User: What is the target, and where does the binder sit?

Target sequence: MSTFVIEKFTPEIHTLIIAPAGVCPDMRERWSYELFCDDRLIFAGSDLGSPSGVTEDEVAAHALLWLTLQPGDTDEEYFADYTPDQRAWCAENAETLSMCLYDENGSDVMDLSPYRVED

Starting minibinder: MKDLRELLKSTGLLSDETIDKIADVIEKADYKNKLRMMKAIKEALKLARKSKDPERKSDFLDNIADVFAFGNRDEEEIDKKIKEIFEKVFL

Predicted structure:
Amino acid sequence: MSTFVIEKFTPEIHTLIIAPAGVCPDMRERWSYELFCDDRLIFAGSDLGSPSGVTEDEVAAHALLWLTLQPGDTDEEYFADYTPDQRAWCAENAETLSMCLYDENGSDVMDLSPYRVED
Amino acid sequence: MKDLRELLKSTGLLSDETIDKIADVIEKADYKNKLRMMKAIKEALKLARKSKDPERKSDFLDNIADVFAFGNRDEEEIDKKIKEIFEKVFL
Repeated sequence: MSTFVIEKFTPEIHTLIIAPAGVCPDMRERWSYELFCDDRLIFAGSDLGSPSGVTEDEVAAHALLWLTLQPGDTDEEYFADYTPDQRAWCAENAETLSMCLYDENGSDVMDLSPYRVED
Repeated sequence: MKDLRELLKSTGLLSDETIDKIADVIEKADYKNKLRMMKAIKEALKLARKSKDPERKSDFLDNIADVFAFGNRDEEEIDKKIKEIFEKVFL
């Protein structure tokens, strides 16, 4: 289990928790994720897959990319199964929080190691 | 977690053919390139939102799909090509 704390970019502190969740039917590694905005759980799931040998820091970047990937402004059909709190979070935070996937020069960052909290 | 095809469809800017082209290329890529392409698609959508012209937005995204289908997969070349297409289509 690895915890990532993002205190930059948004006024709220975001916490991402990545943990092993077994093996997919196709033998890929399976991961759970939980994303908190301050103390509130916004997203949780256990359906994230990766090949063998991918680190938890890289899986965290993968999870964050999917959770912040948005079509832009709100689309009612796309967000139909989101709660009002999840929709508000997406509108207010998704684009800004995704900045942690880039360095100060705008180059891609492929893991969240800078945000990992030890032990 | 949402499906990539649902995300692309939700823009209202892409034909089913273009959505399939983008999704097929990304789904067949290895893990690192898949993530890089997803980041590139995210940036392309962000840039497309800066315009109010639906026809130019659609033309831009079609050109981006072609970069993925036929272009070099180097991260720096993809970023460079996205910026060049943005300039050609919008500026």

Advisor: The target is immunity protein 8 of a polymorphic toxin system from Nocardiopsaceae. Its site centres on a helix bearing His62, Leu65 and Trp66, flanked by Pro51, Leu69, Pro71 and Leu101, with acidic Glu95 and Asp108 nearby. All structures and binding effects here are computed and would need confirming by experiment.

User: Compared with the starting binder, our first template, does p.Tyr31Trp with p.Leu35Ile, p.Arg36Tyr and p.Arg49Asn improve binding?

Advisor: No, predicted binding declines. In the template's third helix, Tyr31 and Leu35 meet target His62, Arg36 meets target Met110, and Arg49 meets target Gly72. The mutant cannot be placed reliably, so the cause is unclear.

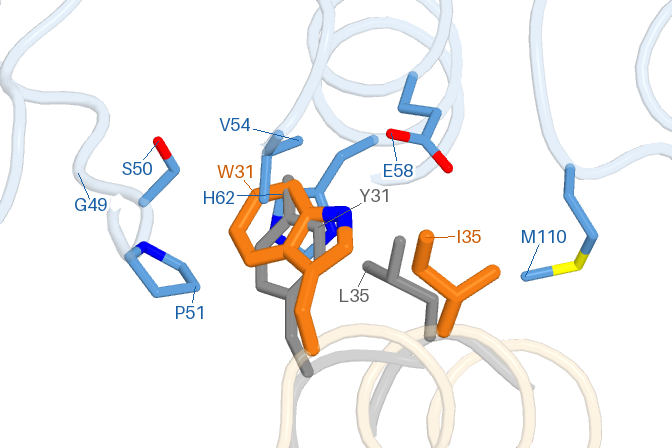
Mutations p.Tyr31Trp and p.Leu35Ile, old side chains gray and new ones orange, with target Pro51, His62 and Met110 in blue. In every panel, a dashed line is a polar contact in that particular model; a bond that most other predictions lack is treated as absent in the text.

User: What happens with p.Asp3Glu, p.Ser10Lys, p.Leu35Lys and p.Glu75Ile?

Advisor: Predicted binding drops sharply, with no dependable pose. Binder Leu35 lies against target His62 and Met110, where a charge may be costly, and binder Glu75 hydrogen-bonds to the target's Asp108 backbone, which an isoleucine side chain cannot do. Neither effect is isolated.

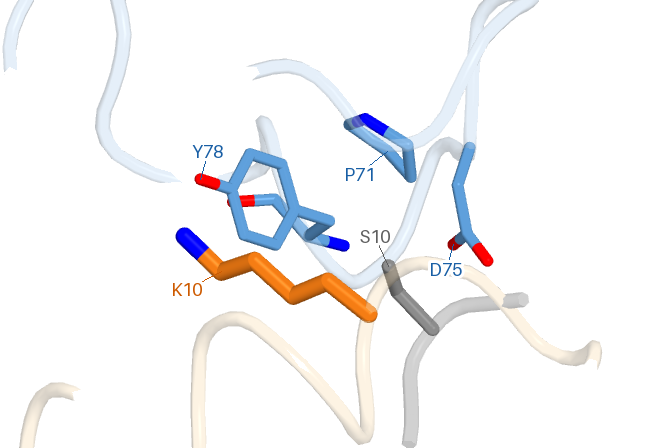
Mutation p.Ser10Lys, overlaid on the template pose, near target Pro71, Asp75 and Tyr78.

User: Does p.Lys39Ile make the binder less effective?

Advisor: Yes, it is predicted to be less effective. In helix 3, binder Lys39 rests against target Leu65 and Leu101, hydrogen-bonds to the target backbone and forms a salt bridge with its Asp108. Isoleucine cannot supply those polar bonds, and its own placement is uncertain.

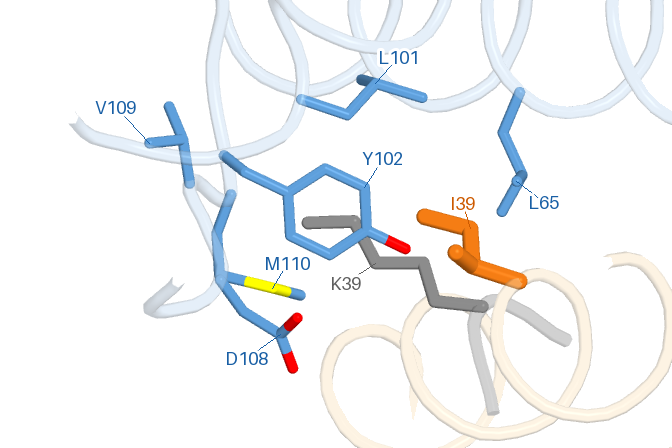
Mutation p.Lys39Ile, overlaid near target Leu65, Leu101 and Asp108.

User: Does combining p.Met1Leu, p.Ser10Gln and p.Tyr31Ile improve on the template?

Advisor: No, computed binding declines steeply, leaving no clear pose. Binder Met1 normally touches target Tyr33 and Trp66, while binder Tyr31 fits against target Ser50, Pro51, Val54 and His62. Disturbing either patch could contribute.

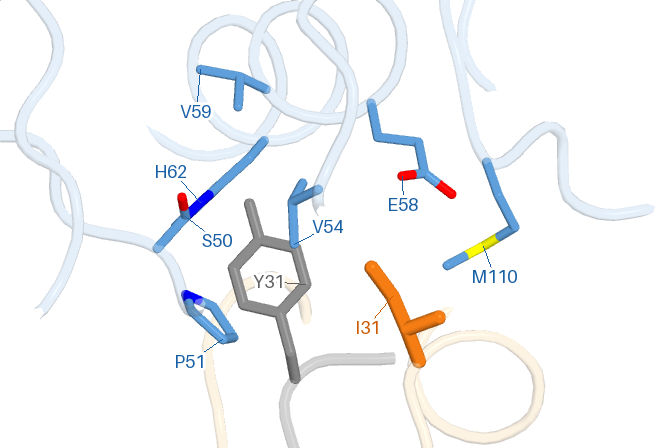
Mutation p.Tyr31Ile, overlaid near target Pro51, Val54 and His62.

User: What if I introduce p.Lys39Ile, p.Lys42His and p.Arg49Gln?

Advisor: Binding is expected to decrease. Binder Lys42 touches target Leu69 and hydrogen-bonds to target Ser98, which histidine may not reach. Helix 3 also loses positive charge facing an acidic target, though the new contacts are unresolved.

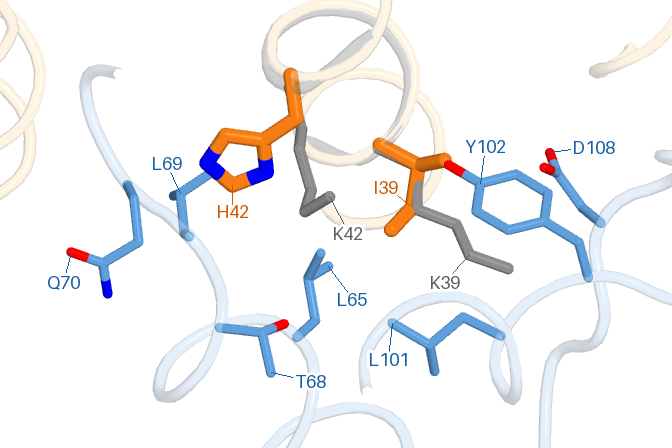
Mutations p.Lys39Ile and p.Lys42His, overlaid near target Leu65, Leu69 and Asp108.

User: Does p.Lys39Leu weaken binding?

Advisor: No, predicted binding strengthens, and this mutant becomes the template. Leucine gives up lysine's polar bonds but stays against target Leu65, Leu101 and Asp108, and adds Tyr102. Since isoleucine fares worse here, shape probably matters as well as hydrophobicity: leucine branches farther from the backbone and suits a helix better.

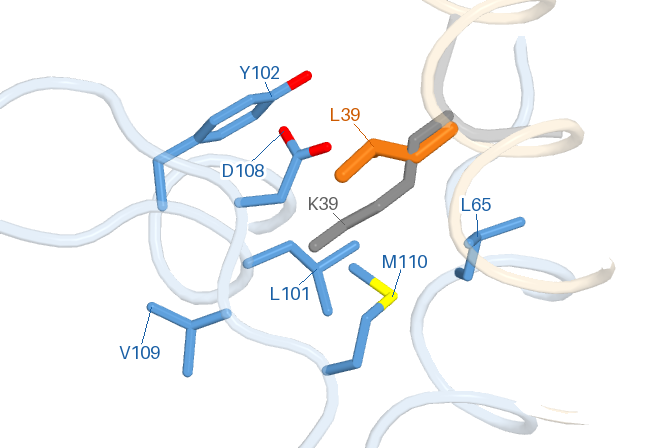
Mutation p.Lys39Leu beside target Leu65, Leu101 and Tyr102.

User: Against this template, do p.Met1Leu, p.Ser10Gln, p.Tyr31Glu and p.Leu39Lys improve binding?

Advisor: No, modelled binding falls greatly, and no reliable arrangement emerges. The mutant surrenders the favourable Leu39 and replaces the ring against target Pro51 and Val54 with a carboxylate, probably a poor partner for those nonpolar residues.

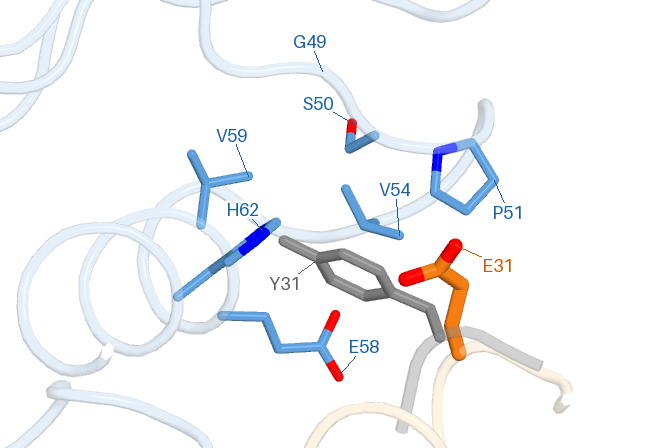
Mutation p.Tyr31Glu, overlaid near target Pro51, Val54 and Glu58.

User: What happens with p.Leu7Phe, p.Tyr31Met and p.Lys42Val?

Advisor: Predicted binding decreases. Binder Met31 keeps tyrosine's packing partners, but Phe7 in helix 1 loses leucine's contacts with target Trp66 and Pro71. The short Val42 only grazes the target, losing hydrogen bonds to its Thr68 and Ser98. Any of these changes may contribute.

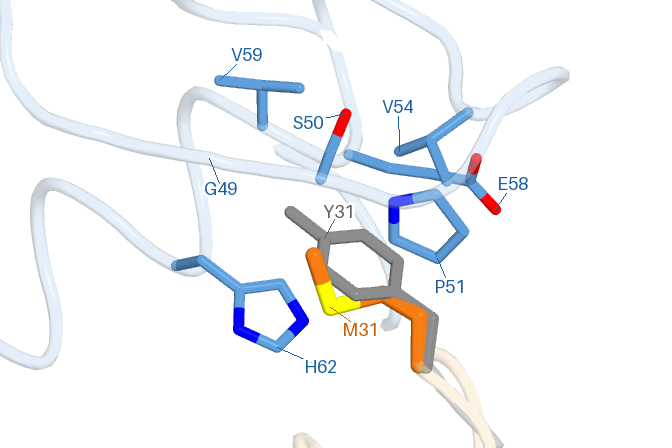
Mutation p.Tyr31Met beside target Ser50, Pro51, Val54 and His62.

User: Does p.Tyr31Ile alone make the binder less effective?

Advisor: Yes, far less effective in the prediction, with no trustworthy pose. Tyrosine spans target Ser50, Pro51, Val54 and His62, and the shorter, beta-branched isoleucine probably cannot cover that surface.

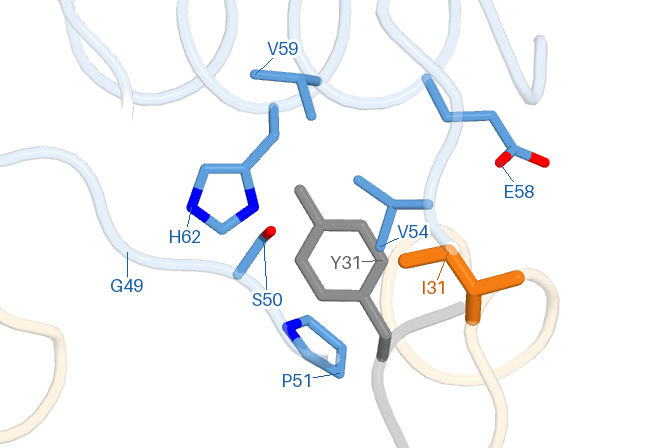
Mutation p.Tyr31Ile beside target Pro51, Val54 and His62.

User: Does p.Leu7Arg bind better than the template?

Advisor: No, computed binding declines. Binder Leu7 nestles among target Trp66, Leu69, Pro71 and Tyr78. Arginine loses Pro71 but hydrogen-bonds to Tyr78 and the backbone of the other two. Those bonds may not repay the cost of putting a charge in a hydrophobic patch.

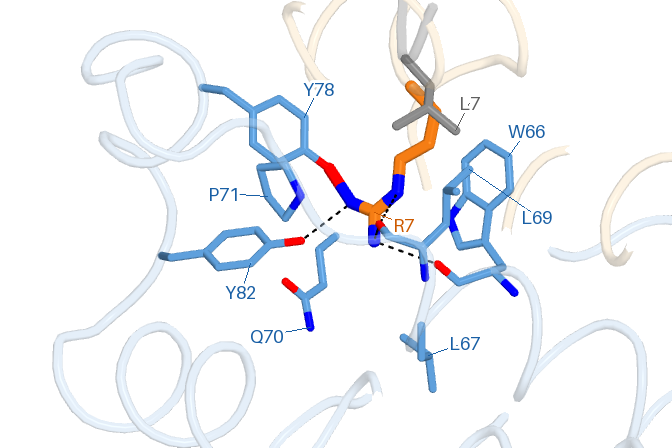
Mutation p.Leu7Arg beside target Trp66, Leu69, Pro71 and Tyr78.

User: What follows from p.Gly12Gln, p.Tyr31Val, p.Lys32His and p.Leu35Gln?

Advisor: Predicted binding decreases greatly, and the pose is undetermined. Valine at binder position 31 plausibly shares isoleucine's shortcomings. The mutant also removes Lys32, which pairs with target Glu58, and turns position 35 polar beside target His62.

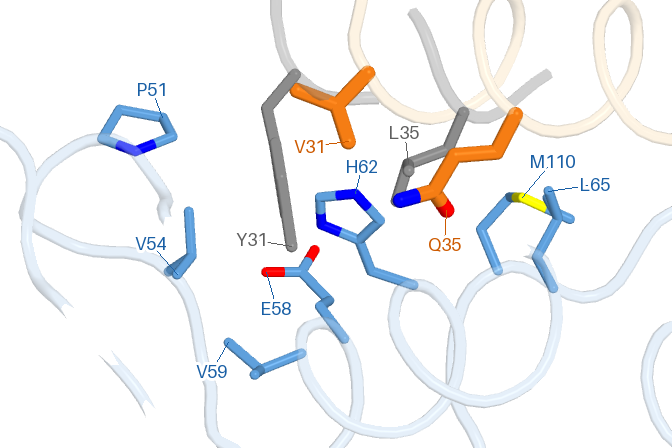
Mutations p.Tyr31Val and p.Leu35Gln, overlaid near target Val54, His62 and Leu65.

User: Do p.Lys2Glu, p.Tyr31Ser and p.Leu39Lys weaken binding?

Advisor: Yes, modelled binding is much weaker, without a settled pose. Binder Lys2 ordinarily contacts target Tyr78, and binder Leu39 reaches target Tyr102. Both are replaced, and serine is probably too small to stand in for the ring at 31.

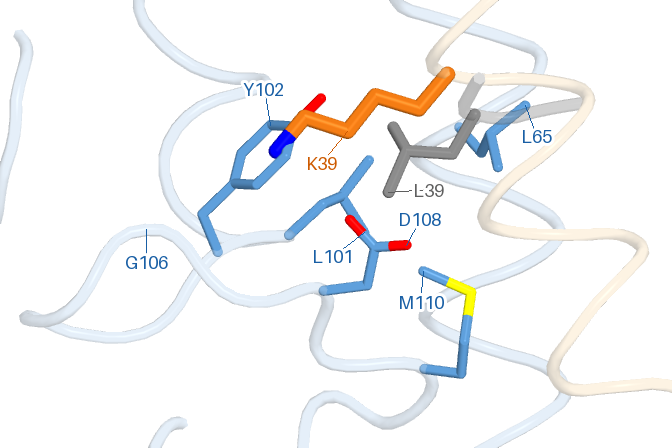
Mutation p.Leu39Lys, overlaid near target Leu101, Tyr102 and Asp108.

User: Is binding improved by p.Tyr31Ile, p.Leu35Lys, p.Leu39Lys and p.Ala69Leu?

Advisor: No, it is predicted to decline sharply. The new contacts are uncertain, but template residues 31 and 35 both touch target His62, while binder Ala69 has no lasting contact. As p.Tyr31Ile alone causes a large drop, this says little about the other mutations.

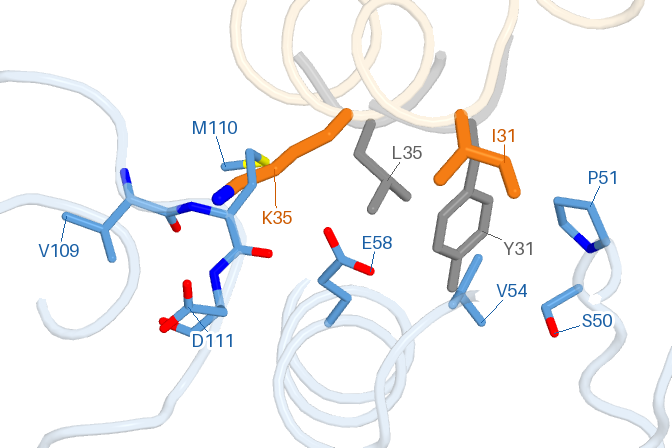
Mutations p.Tyr31Ile and p.Leu35Lys, overlaid near target Pro51, Glu58 and Met110.

User: What does p.Lys46Arg do to binding?

Advisor: Computed binding decreases. Binder Lys46, in helix 3, forms a salt bridge with target Glu95. Arginine keeps the charge, so its bulkier tip may fit less well, although no firm pose is available to support that.

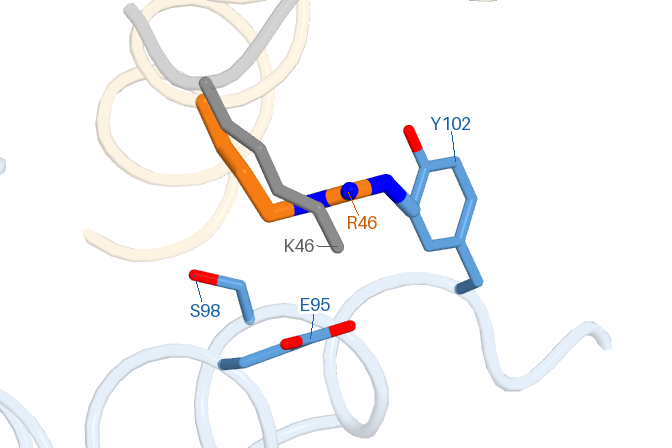
Mutation p.Lys46Arg beside target Glu95, Ser98 and Tyr102.

User: Do p.Lys2Asp, p.Leu13Tyr and p.Tyr31Phe make the binder less effective?

Advisor: No, it is predicted to be more effective, and all three enter the template. Binder position 2 leaves target Tyr78 for a salt bridge with target Arg28, a hydrogen bond to the Gly49 backbone and contact with Trp66. Binder Phe31 retains tyrosine's packing and adds target Glu58, suggesting the hydroxyl is dispensable. Binder Tyr13 merely brushes target Pro71. The credit cannot be divided.

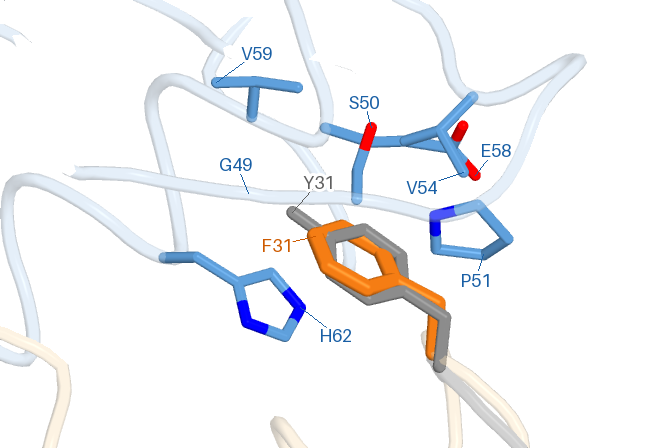
Mutation p.Tyr31Phe beside target Pro51, Val54, Glu58 and His62.

User: Do p.Met1Pro, p.Leu7Phe, p.Ser10Lys and p.Val89Ile improve on that template?

Advisor: Yes, predicted binding improves, and all four carry forward. Binder Pro1 sits against target Tyr33, Asp47 and Trp66, while binder Phe7 keeps target Trp66, Leu69 and Pro71 but loses Tyr78. The binder's Lys10 only skims the target, and its Ile89 makes no stable contact. The contacts do not clearly explain the gain, though proline may stiffen the terminus.

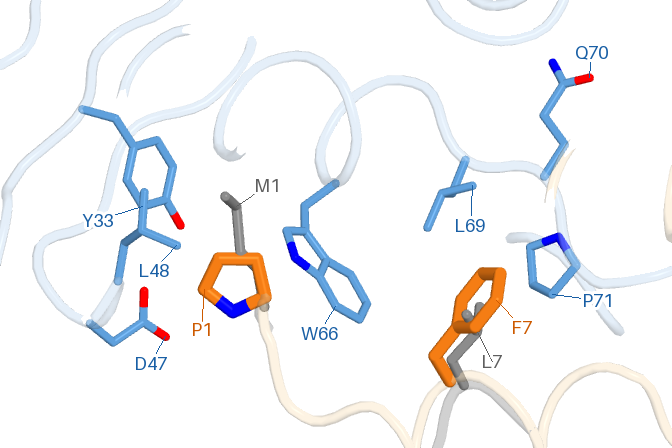
Mutations p.Met1Pro and p.Leu7Phe beside target Tyr33, Trp66 and Pro71.

User: What happens if I introduce p.Met38Arg?

Advisor: Binding is expected to fall steeply. Binder Met38, in helix 3, lies on target Leu65 and Trp66. The mutant finds no convincing pose, probably because it forces a charge into the hydrophobic centre of the interface.

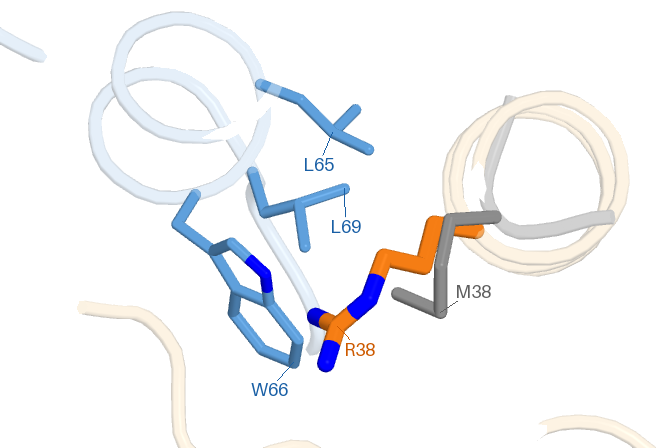
Mutation p.Met38Arg, overlaid near target Leu65, Trp66 and Leu69.

User: Do p.Gly12Lys, p.Lys57Arg and p.Asn63Gln weaken binding?

Advisor: Yes, modelled binding is weaker. Lys12, in a binder loop, gains a salt bridge with target Glu77, and binder Arg57 preserves the one with target Asp73. Binder position 63 stays off the interface, so these contacts leave the decline unexplained.

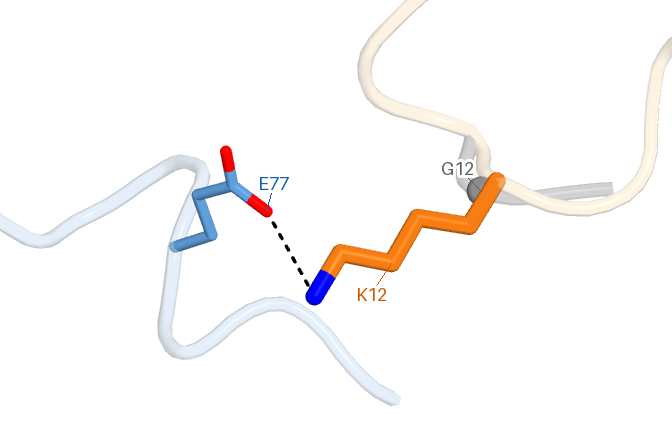
Mutation p.Gly12Lys beside target Glu77.

User: Does p.Asn63Gln alone improve on the template?

Advisor: No, predicted binding declines. Neither side chain at this helix 4 position steadily touches the target, but binder Thr11 loses contact with target Pro71. The effect may be indirect, and could contribute to the previous mutant's decline.

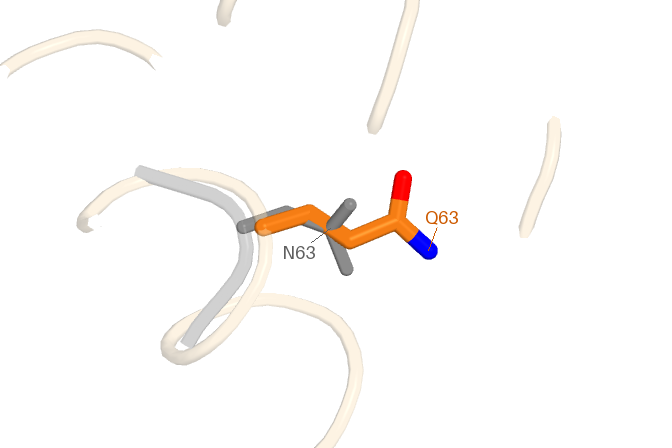
Mutation p.Asn63Gln, with no target residue close enough to draw.

User: Which design is best overall?

Advisor: The best carries p.Met1Pro, p.Lys2Asp, p.Leu7Phe, p.Ser10Lys, p.Leu13Tyr, p.Tyr31Phe, p.Lys39Leu and p.Val89Ile. It is predicted to bind far better than the start, with a confidently modelled interface.

Its sequence: PDDLREFLKKTGYLSDETIDKIADVIEKADFKNKLRMMLAIKEALKLARKSKDPERKSDFLDNIADVFAFGNRDEEEIDKKIKEIFEKIFL

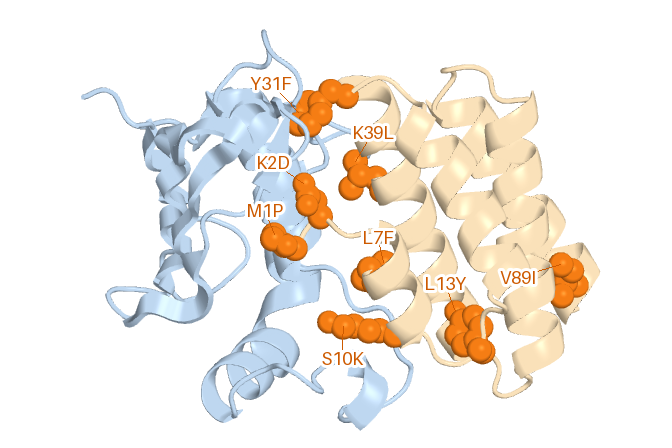
The final complex, with the target pale blue, the binder pale orange and side chains that differ from the start as orange spheres.

User: What does this target want from a binder?

Advisor: The predictions favour a hydrophobic face on binder helix 3. That means phenylalanine or tyrosine at 31 against target Pro51, Val54 and His62, leucine at 35 and methionine at 38 over target His62, Leu65 and Trp66, and leucine at 39 beside target Leu101 and Tyr102. Farther along, they favour keeping binder Lys42 and Lys46 for target Ser98 and Glu95.

The binder's Pro1, Asp2 and Phe7 gather around target Trp66, with the aspartate also reaching target Arg28, though each is favoured only as part of a combination.

The predictions argue against small or beta-branched residues at binder position 31, isoleucine at 39, and arginine at 7, 38 or 46. Overall, they favour well-fitted nonpolar side chains at the centre, and an added salt bridge or hydrogen bond does not guarantee a gain.